Nanobody variants against an integron-associated effector binding protein

A phenylalanine on the last strand of the target meets the starting nanobody through both backbone and side chain. The target is an integron-associated effector binding protein domain-containing protein from Alteromonadales. All structures and outcomes here are model predictions, untested by experiment.

Target sequence: MEVKSINLRSSTADCKEQPTVEWSNFDLSVRFKNWMNEDVQLNFFDVPHFKFLSSDESTVSNLSDDQVYEVQSSDLLENLIQCDEIAAEEGFKHWFIGFNEIGSFIEVVFRSFTEK

Starting nanobody: QVQLQESGGGLVQAGGSLRLSCTTSGFTFNTGAASWFRQAPGEEREFVGAIDWSGGRTDYADSVEGRFTISRDNAKNTFYLQMNSLKTEDTAVYYCARGRDGYFFTNLPDYYGVWGQGTQVTVSS

Modelled complex:
């Protein structure tokens, strides 16, 4: 699996508490306090897929769980396109968001994204 | 190649209104998301707002929420930024931007590959 590091405004590293995750009407909100105890909210729009992964899972075991990654040439995106769940021209992205103090990633497929 | 051109900037008194336009053109027409950013002298570019290709989703910076509205006119290949209740803090060069994939919007400027040249908005007291 080939990945590219993503630079958010806020780091997900060293967050002591589990992020709060809310999914509604295909939108995913991920809220957490960063290492400086500031509130961060990540808003993902048009989300057909998300899940939690332990950092020990083989899918992500080679990734640093203190970073955010975009998957290049994603098999998951290709499968969603082949199943007509998304269209290739819609610009969907596939990310892994690492939370190192919790030892986990959030995997998310989405079209649009804001960080507040 | 996609090209973006802003227009409609100018001088306006505080409390006034102004409408900016961003016209898209290119070999491959793209009805993708429109995003507006602004930059005051000596500052980094700041997200203003975005609208998706369908017009169904918008997002705005907290500083402009309720005062600015983004819209689109697909027949004219044009996006608009309606700016109401303008403040002196709104003084900046305003840029429209489009992602390389055409449909993606974000408030993170590093994801945009196509930018307009900018139009100056000056709000006087």
């Amino acid at each position: 699996m080939e990945v590219k590091s993503i630079n958010l405004r806020s780091s997900t590293a060293d967050c002591k508490e589990q992020p709060t995750v809310e999914w509604s009407n295909f939108d995913l909100s991920v809220r957490f306090k960063n290492w400086m105890n500031e509130d961060v909210q990540l808003n993902f729009f048009d989300v057909p897929h998300f899940k939690f992964l332990s950092s020990d899972e083989s899918t992500v075991s080679n990734l640093s769980d203190d970073q955010v990654y975009e998957v290049q040439s994603s098999d998951l995106l290709e499968n969603l396109i082949q199943c007509d769940e998304i269209a290739a021209e819609e610009g969907f992205k596939h990310w892994f968001i690492g939370f190192n103090e919790i030892g986990s990633f959030i995997e998310v497929v989405f079209r649009s994204f804001t960080e507040k | 190649q996609v090209q973006l051109q802003e227009s409609g900037g100018g001088l306006v008194q505080a409390g006034g209104s102004l409408r900016l336009s961003c016209t898209t053109s290119g070999f491959t027409f793209n009805t993708g998301a429109a995003s507006w950013f602004r930059q005051a002298p000596g500052e980094e570019r700041e997200f203003v707002g975005a609208i998706d290709w369908s017009g169904g989703r918008t997002d705005y910076a907290d500083s402009v929420e309720g005062r600015f509205t983004i819209s689109r006119d697909n027949a004219k290949n044009t996006f608009y930024l309606q700016m109401n209740s303008l403040k002196t803090e709104d003084t900046a060069v305003y840029y429209c931007a489009r992602g390389r994939d055409g449909y993606f919007f974000t408030n993170l400027p590093d994801y945009y590959g196509v930018w307009g040249q900018g139009t100056q908005v000056t709000v006087s007291s």

Numbering runs sequentially along each chain, without an antibody scheme. Every substitution is in the binder.

Trial 1 changes serine 54 to arginine, glycine 55 to serine and tyrosine 111 to leucine. Predicted affinity improves. In CDR2, previously without steady contact at these positions, Arg54 grazes target Glu89, Glu90 and Arg111, and Ser55 grazes Asp46. In CDR3, Leu111 keeps the tyrosine's contact with target Ile6 and adds Phe113. Extra nonpolar packing may help, although no substitution is isolated, and binder Arg100 now approaches the like-charged target Lys4. This becomes the working design.

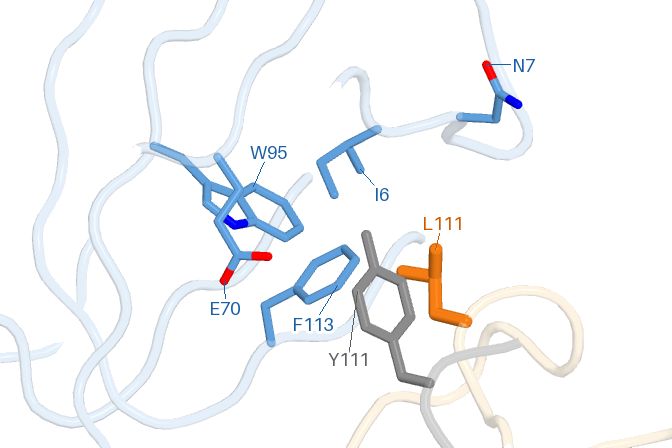
Tyrosine 111 (gray) to leucine (orange), with target residues including Ile6 and Phe113 in blue. Only one of the repeated predictions is pictured each time, with dashes for its possible hydrogen bonds; the text counts only contacts that most of the models share.

Trial 2 changes phenylalanine 104 to valine in CDR3. This form is predicted to outperform the working design. The ring lay against target Lys93, Ser112 and Phe113; valine rests on Gly91 and Arg111. Binder Asp101 moves its salt bridge from target Lys93 to Lys4 and gains a backbone hydrogen bond with Lys93. Binder Asp59 gains a hydrogen bond to target Thr114, while Phe105 loses one to Ser112. A smaller nonpolar side chain may let the loop settle better. Valine carries forward.

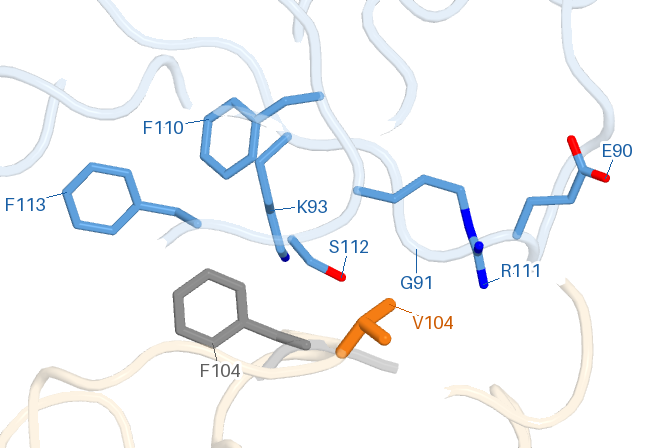
Phenylalanine 104 to valine, with target Gly91, Lys93 and Arg111.

Trial 3 changes phenylalanine 105 to glycine. The variant is expected to bind far worse, and has no reliable pose. Phe105 lay against target Phe45 and Ser112 and paired its backbone with Phe113. Glycine removes the ring and adds flexibility, probably undermining both packing and pairing.

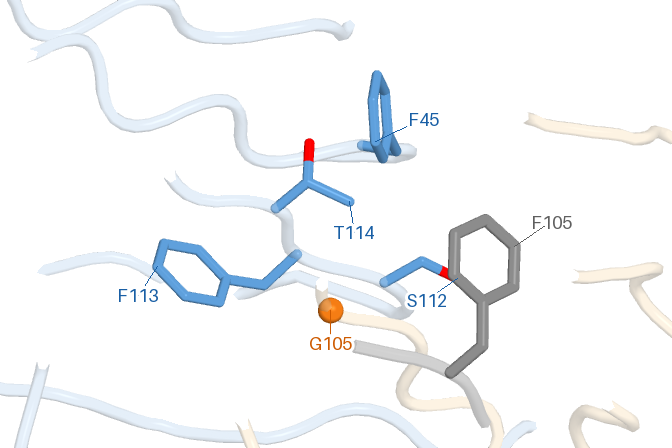
Phenylalanine 105 to glycine, overlaid on the earlier pose, with target Phe45 and Phe113.

Trial 4 evaluates threonine 31 to asparagine, in CDR1, with valine 104 to aspartate. The computed call is strongly unfavorable. Thr31 only brushed target residues 89 to 91 and Arg111, while Val104 sat against Gly91 and Arg111. Burying a carboxylate near target Glu90 could be costly, but the variant's placement is too uncertain to tell.

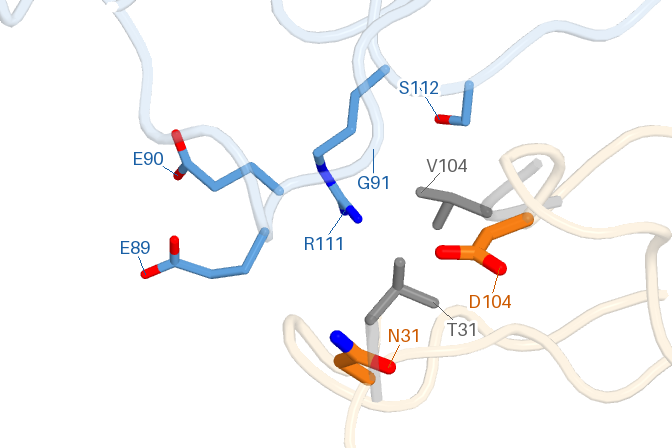
Valine 104 to aspartate and threonine 31 to asparagine, with target Glu90, Gly91 and Arg111.

For trial 5, consider arginine 54 to tyrosine, aspartate 101 to glutamate and asparagine 107 to phenylalanine. Modelled affinity falls sharply, and no dependable pose emerges. Arg54 contacted target Glu90, Asp101 bridged to Lys4, and Asn107 hydrogen-bonded to the Glu115 backbone. A phenylalanine side chain cannot make that bond, which is one possible cause.

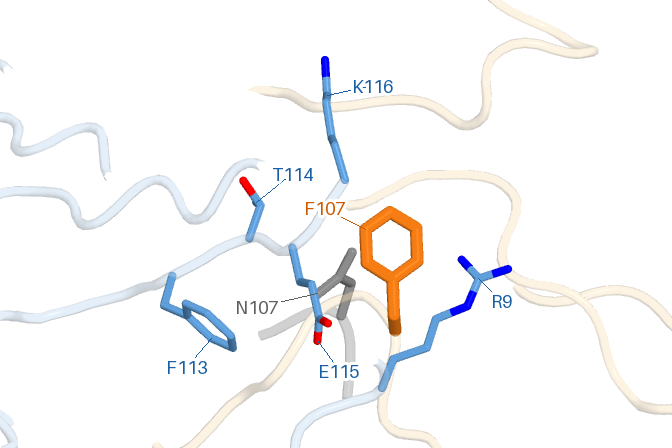
Asparagine 107 to phenylalanine, with target Thr114 and Glu115.

Trial 6 changes phenylalanine 105 to glycine, threonine 106 to tyrosine and asparagine 107 to glutamine. The variant is predicted to perform far worse than the working design, and cannot be placed reliably. The original residues followed the target strand from Ser112 to Glu115. Gly105 alone already causes a large drop, so the others cannot be judged.

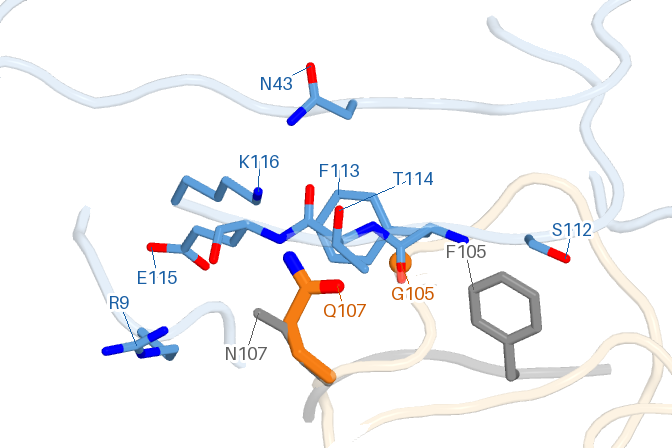
Asparagine 107 to glutamine and phenylalanine 105 to glycine, overlaid on the earlier pose, with target Ser112 through Lys116.

Trial 7 changes arginine 54 to lysine and glycine 99 to proline. Predicted affinity rises. Arg54 touched target Glu90 but sat near the positive Arg111; Lys54 keeps the Glu90 contact and forms a salt bridge there. Position 99 makes no steady target contact either way, though proline may stiffen CDR3. Binder Asp59 loses its hydrogen bond to target Thr114. Either substitution could explain the gain, and both carry forward.

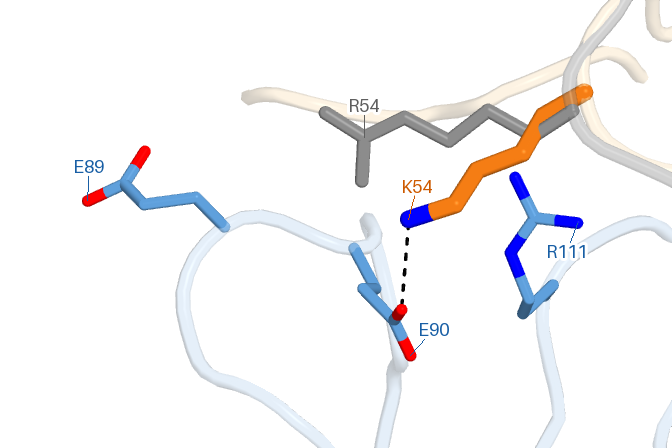
Arginine 54 to lysine, with target Glu89, Glu90 and Arg111.

Trial 8 changes glycine 102 to glutamate and threonine 106 to methionine. In the model, this form fares far worse than the working design. Gly102 skimmed target Gly91 and Lys93, and Thr106 rested on Phe113. Longer side chains may crowd the loop, but there is no trustworthy pose to check.

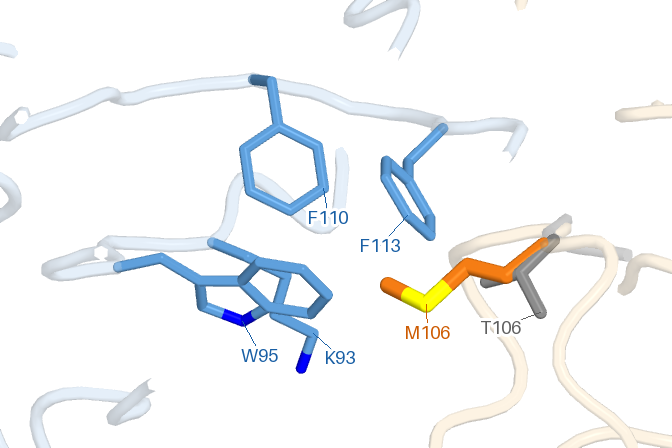
Threonine 106 to methionine, with target Trp95, Phe110 and Phe113.

Trial 9 changes lysine 54 to aspartate, serine 55 to tyrosine and leucine 108 to methionine. The upshot is about the same predicted binding. Asp54 gives up the salt bridge to target Glu90 and only grazes Arg111. Where serine made glancing contact, Tyr55 lies against target Asp46, Glu90, Phe92 and Arg111 and hydrogen-bonds to Glu90. Met108 keeps target Leu8 and Phe113 but loses Arg9, and binder Val104 leaves target Ser112. Gains and losses may cancel. The working design stays.

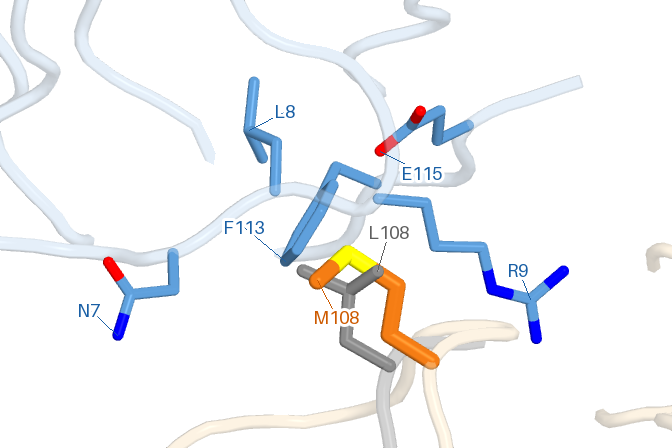
Leucine 108 to methionine, with target Leu8, Arg9 and Phe113.

Trial 10 evaluates serine 55 to glycine with tyrosine 103 to histidine. The prediction is strongly unfavorable, with an uncertain pose. Ser55 made little contact, whereas Tyr103 lay against target Glu70, Lys93 and Trp95, hydrogen-bonding to Glu70 and Trp95. The shorter histidine may fail to reach those partners.

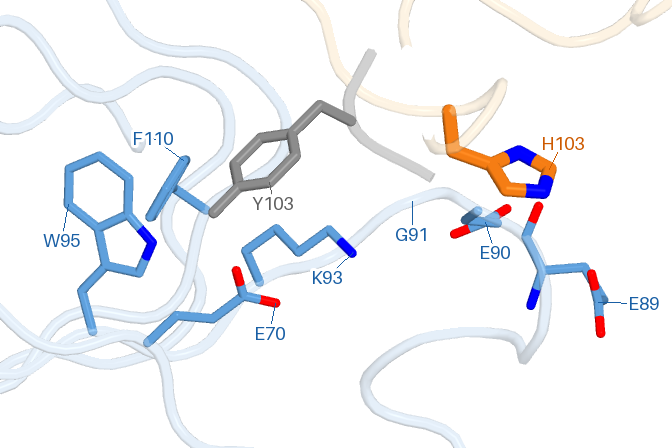
Tyrosine 103 to histidine, overlaid on the earlier pose, with target Glu70, Lys93 and Trp95.

For trial 11, consider glycine 102 to aspartate, asparagine 107 to valine and leucine 108 to valine. Expected affinity is greatly lowered. Val107 lacks the amide that bonded to the target Glu115 backbone, Val108 has less reach toward target Leu8, Arg9 and Phe113, and Asp102 adds bulk and charge. Without a credible pose, these remain candidate explanations.

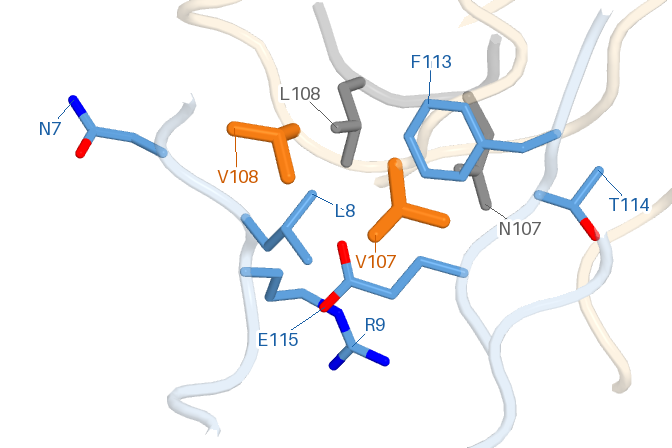
Leucine 108 to valine and asparagine 107 to valine, with target Leu8, Phe113 and Glu115.

Trial 12 changes tyrosine 103 to isoleucine and asparagine 107 to isoleucine. The modelled variant falls far below the working design, its position unresolved. Isoleucine can reproduce neither the tyrosine's hydrogen bonds to target Glu70 and Trp95 nor the asparagine's to Glu115, which plausibly explains the loss.

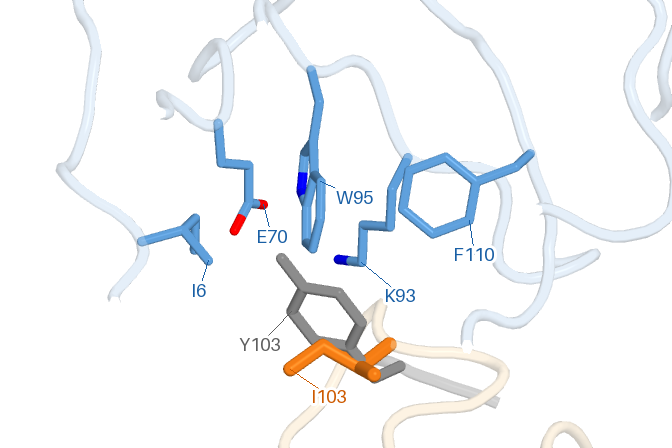
Tyrosine 103 to isoleucine, overlaid on the earlier pose, with target Glu70 and Trp95.

Trial 13 changes glycine 102 to glutamate and valine 104 to asparagine. Predicted affinity is sharply reduced. Glu102, like glycine, only brushes target Gly91 and Lys93. Asn104 keeps target Arg111 and hydrogen-bonds to the Glu90 backbone, but loses valine's packing with Gly91 and Ser112. The new bond may not repay the lost packing and the cost of taking polar groups out of water.

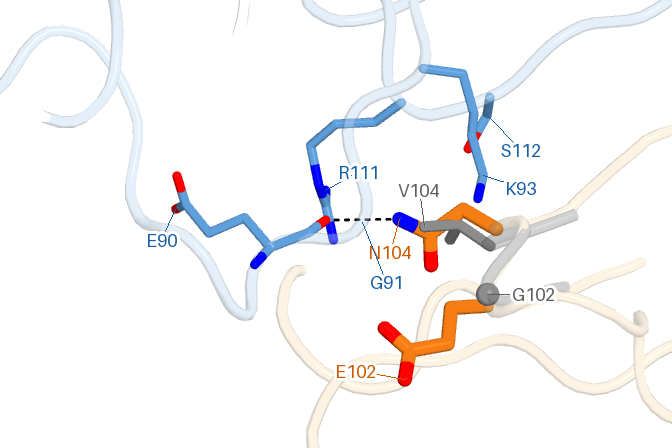
Valine 104 to asparagine and glycine 102 to glutamate, with target Glu90, Gly91 and Arg111.

Trial 14 changes lysine 54 to aspartate and leucine 108 to glutamine. This form is predicted to perform worse than the working design. Position 54 switches its salt bridge from target Glu90 to Arg111. Gln108 keeps target Phe113 but loses Leu8 and Arg9. Since Asp54 is tolerated in trial 9, lost nonpolar packing is a likely cause, although Tyr55 may compensate there.

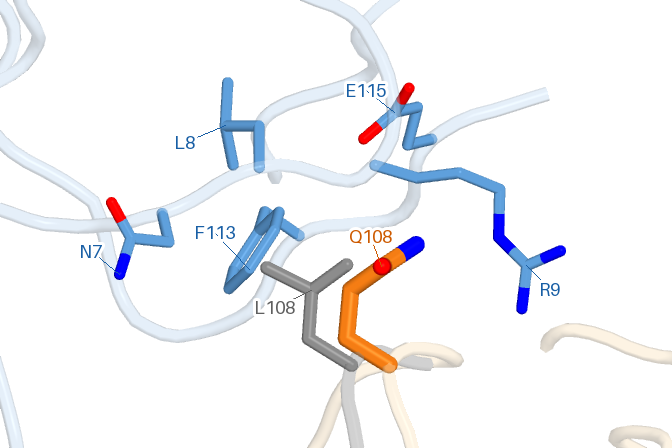
Leucine 108 to glutamine, with target Leu8, Arg9 and Phe113.

Trial 15 changes phenylalanine 105 to tyrosine and asparagine 107 to phenylalanine. The result is far weaker predicted binding, with no convincing pose. The added hydroxyl may fit poorly beside target Phe45, and Phe107 lacks the amide for the target Glu115 backbone. The effects cannot be separated.

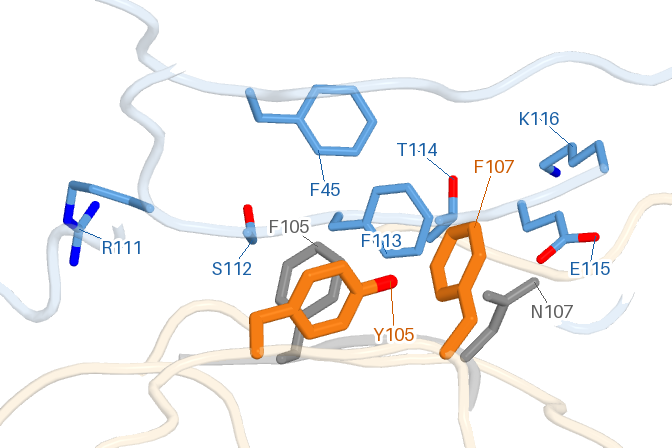
Phenylalanine 105 to tyrosine and asparagine 107 to phenylalanine, overlaid on the earlier pose, with target Phe45 and Glu115.

Trial 16 evaluates serine 55 to tyrosine with phenylalanine 105 to histidine. The computed verdict is strongly unfavorable. Tyr55 hydrogen-bonds to target Glu90 and leans on Arg111. His105 keeps target Ser112 and the backbone pairing with Phe113, but loses Phe45. Binder Arg57 also leaves Phe45, loses its salt bridge to target Asp27 and approaches the like-charged Arg111. With Tyr55 tolerated in trial 9, the smaller, more polar histidine is the likelier cause.

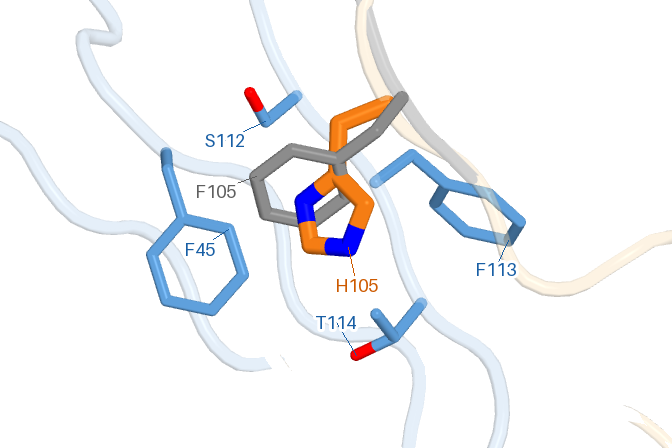
Phenylalanine 105 to histidine, with target Phe45, Ser112 and Phe113.

For trial 17, consider aspartate 59 to glutamate, tyrosine 103 to tryptophan and leucine 108 to methionine. Modelled affinity drops steeply. Glu59 touches target Phe45 in place of Thr114 and the Lys116 salt bridge. Trp103 lies against target Lys93, Trp95 and Phe110 without tyrosine's hydrogen bonds, and Met108 retains only Phe113. Binder Gly102 and Phe105 gain backbone hydrogen bonds, but Asp101 loses target Lys4 and Lys93, and Val104 loses Gly91. The scattered losses appear to outweigh the gains.

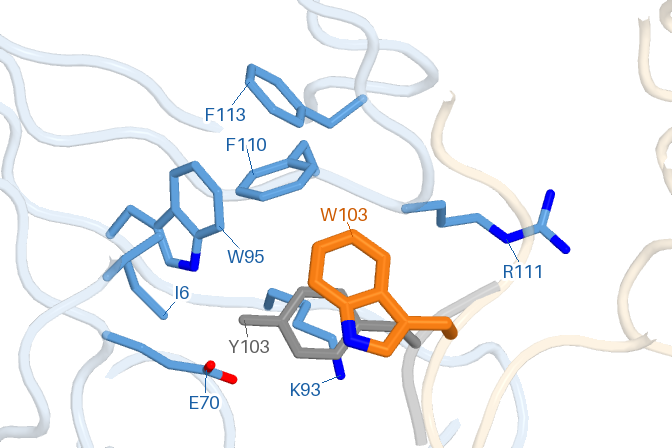
Tyrosine 103 to tryptophan, with target Glu70, Trp95 and Phe110.

The best design overall comes from trial 7. It differs from the start by Lys54, Ser55, Pro99, Val104 and Leu111, and is predicted to bind far better, with a confidently modelled interface.

Final sequence: QVQLQESGGGLVQAGGSLRLSCTTSGFTFNTGAASWFRQAPGEEREFVGAIDWKSGRTDYADSVEGRFTISRDNAKNTFYLQMNSLKTEDTAVYYCARPRDGYVFTNLPDLYGVWGQGTQVTVSS

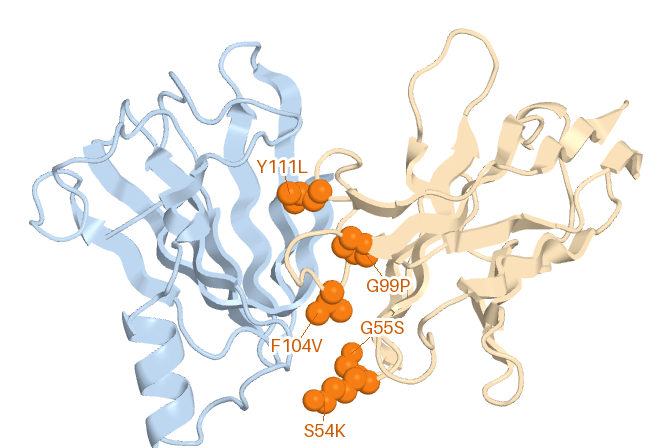
The final complex, target pale blue and binder pale orange, with side chains that differ from the start as orange spheres.

The predictions favor a CDR3 that follows the target strand around Phe113. On the binder, that means a compact nonpolar valine at 104, phenylalanine at 105 against target Phe45, threonine at 106, asparagine at 107 for the target backbone, and a leucine-like side chain at 108. Binder Tyr103 supplies both a ring and hydrogen bonds at target Glu70 and Trp95. Around this core, the favored design pairs charges: binder Lys54 with target Glu90, Arg57 with Asp27 and Asp46, Asp59 and Asp62 with Lys116, and Asp101 with Lys4. Binder positions 54 and 55 appear to allow some variation. The clearest thing to avoid is removing the ring at 105. On the evidence of combined substitutions only, the predictions also disfavor polar residues at 104 or 108, acidic residues at 102, bulk at 106, and replacing Tyr103 or Asn107.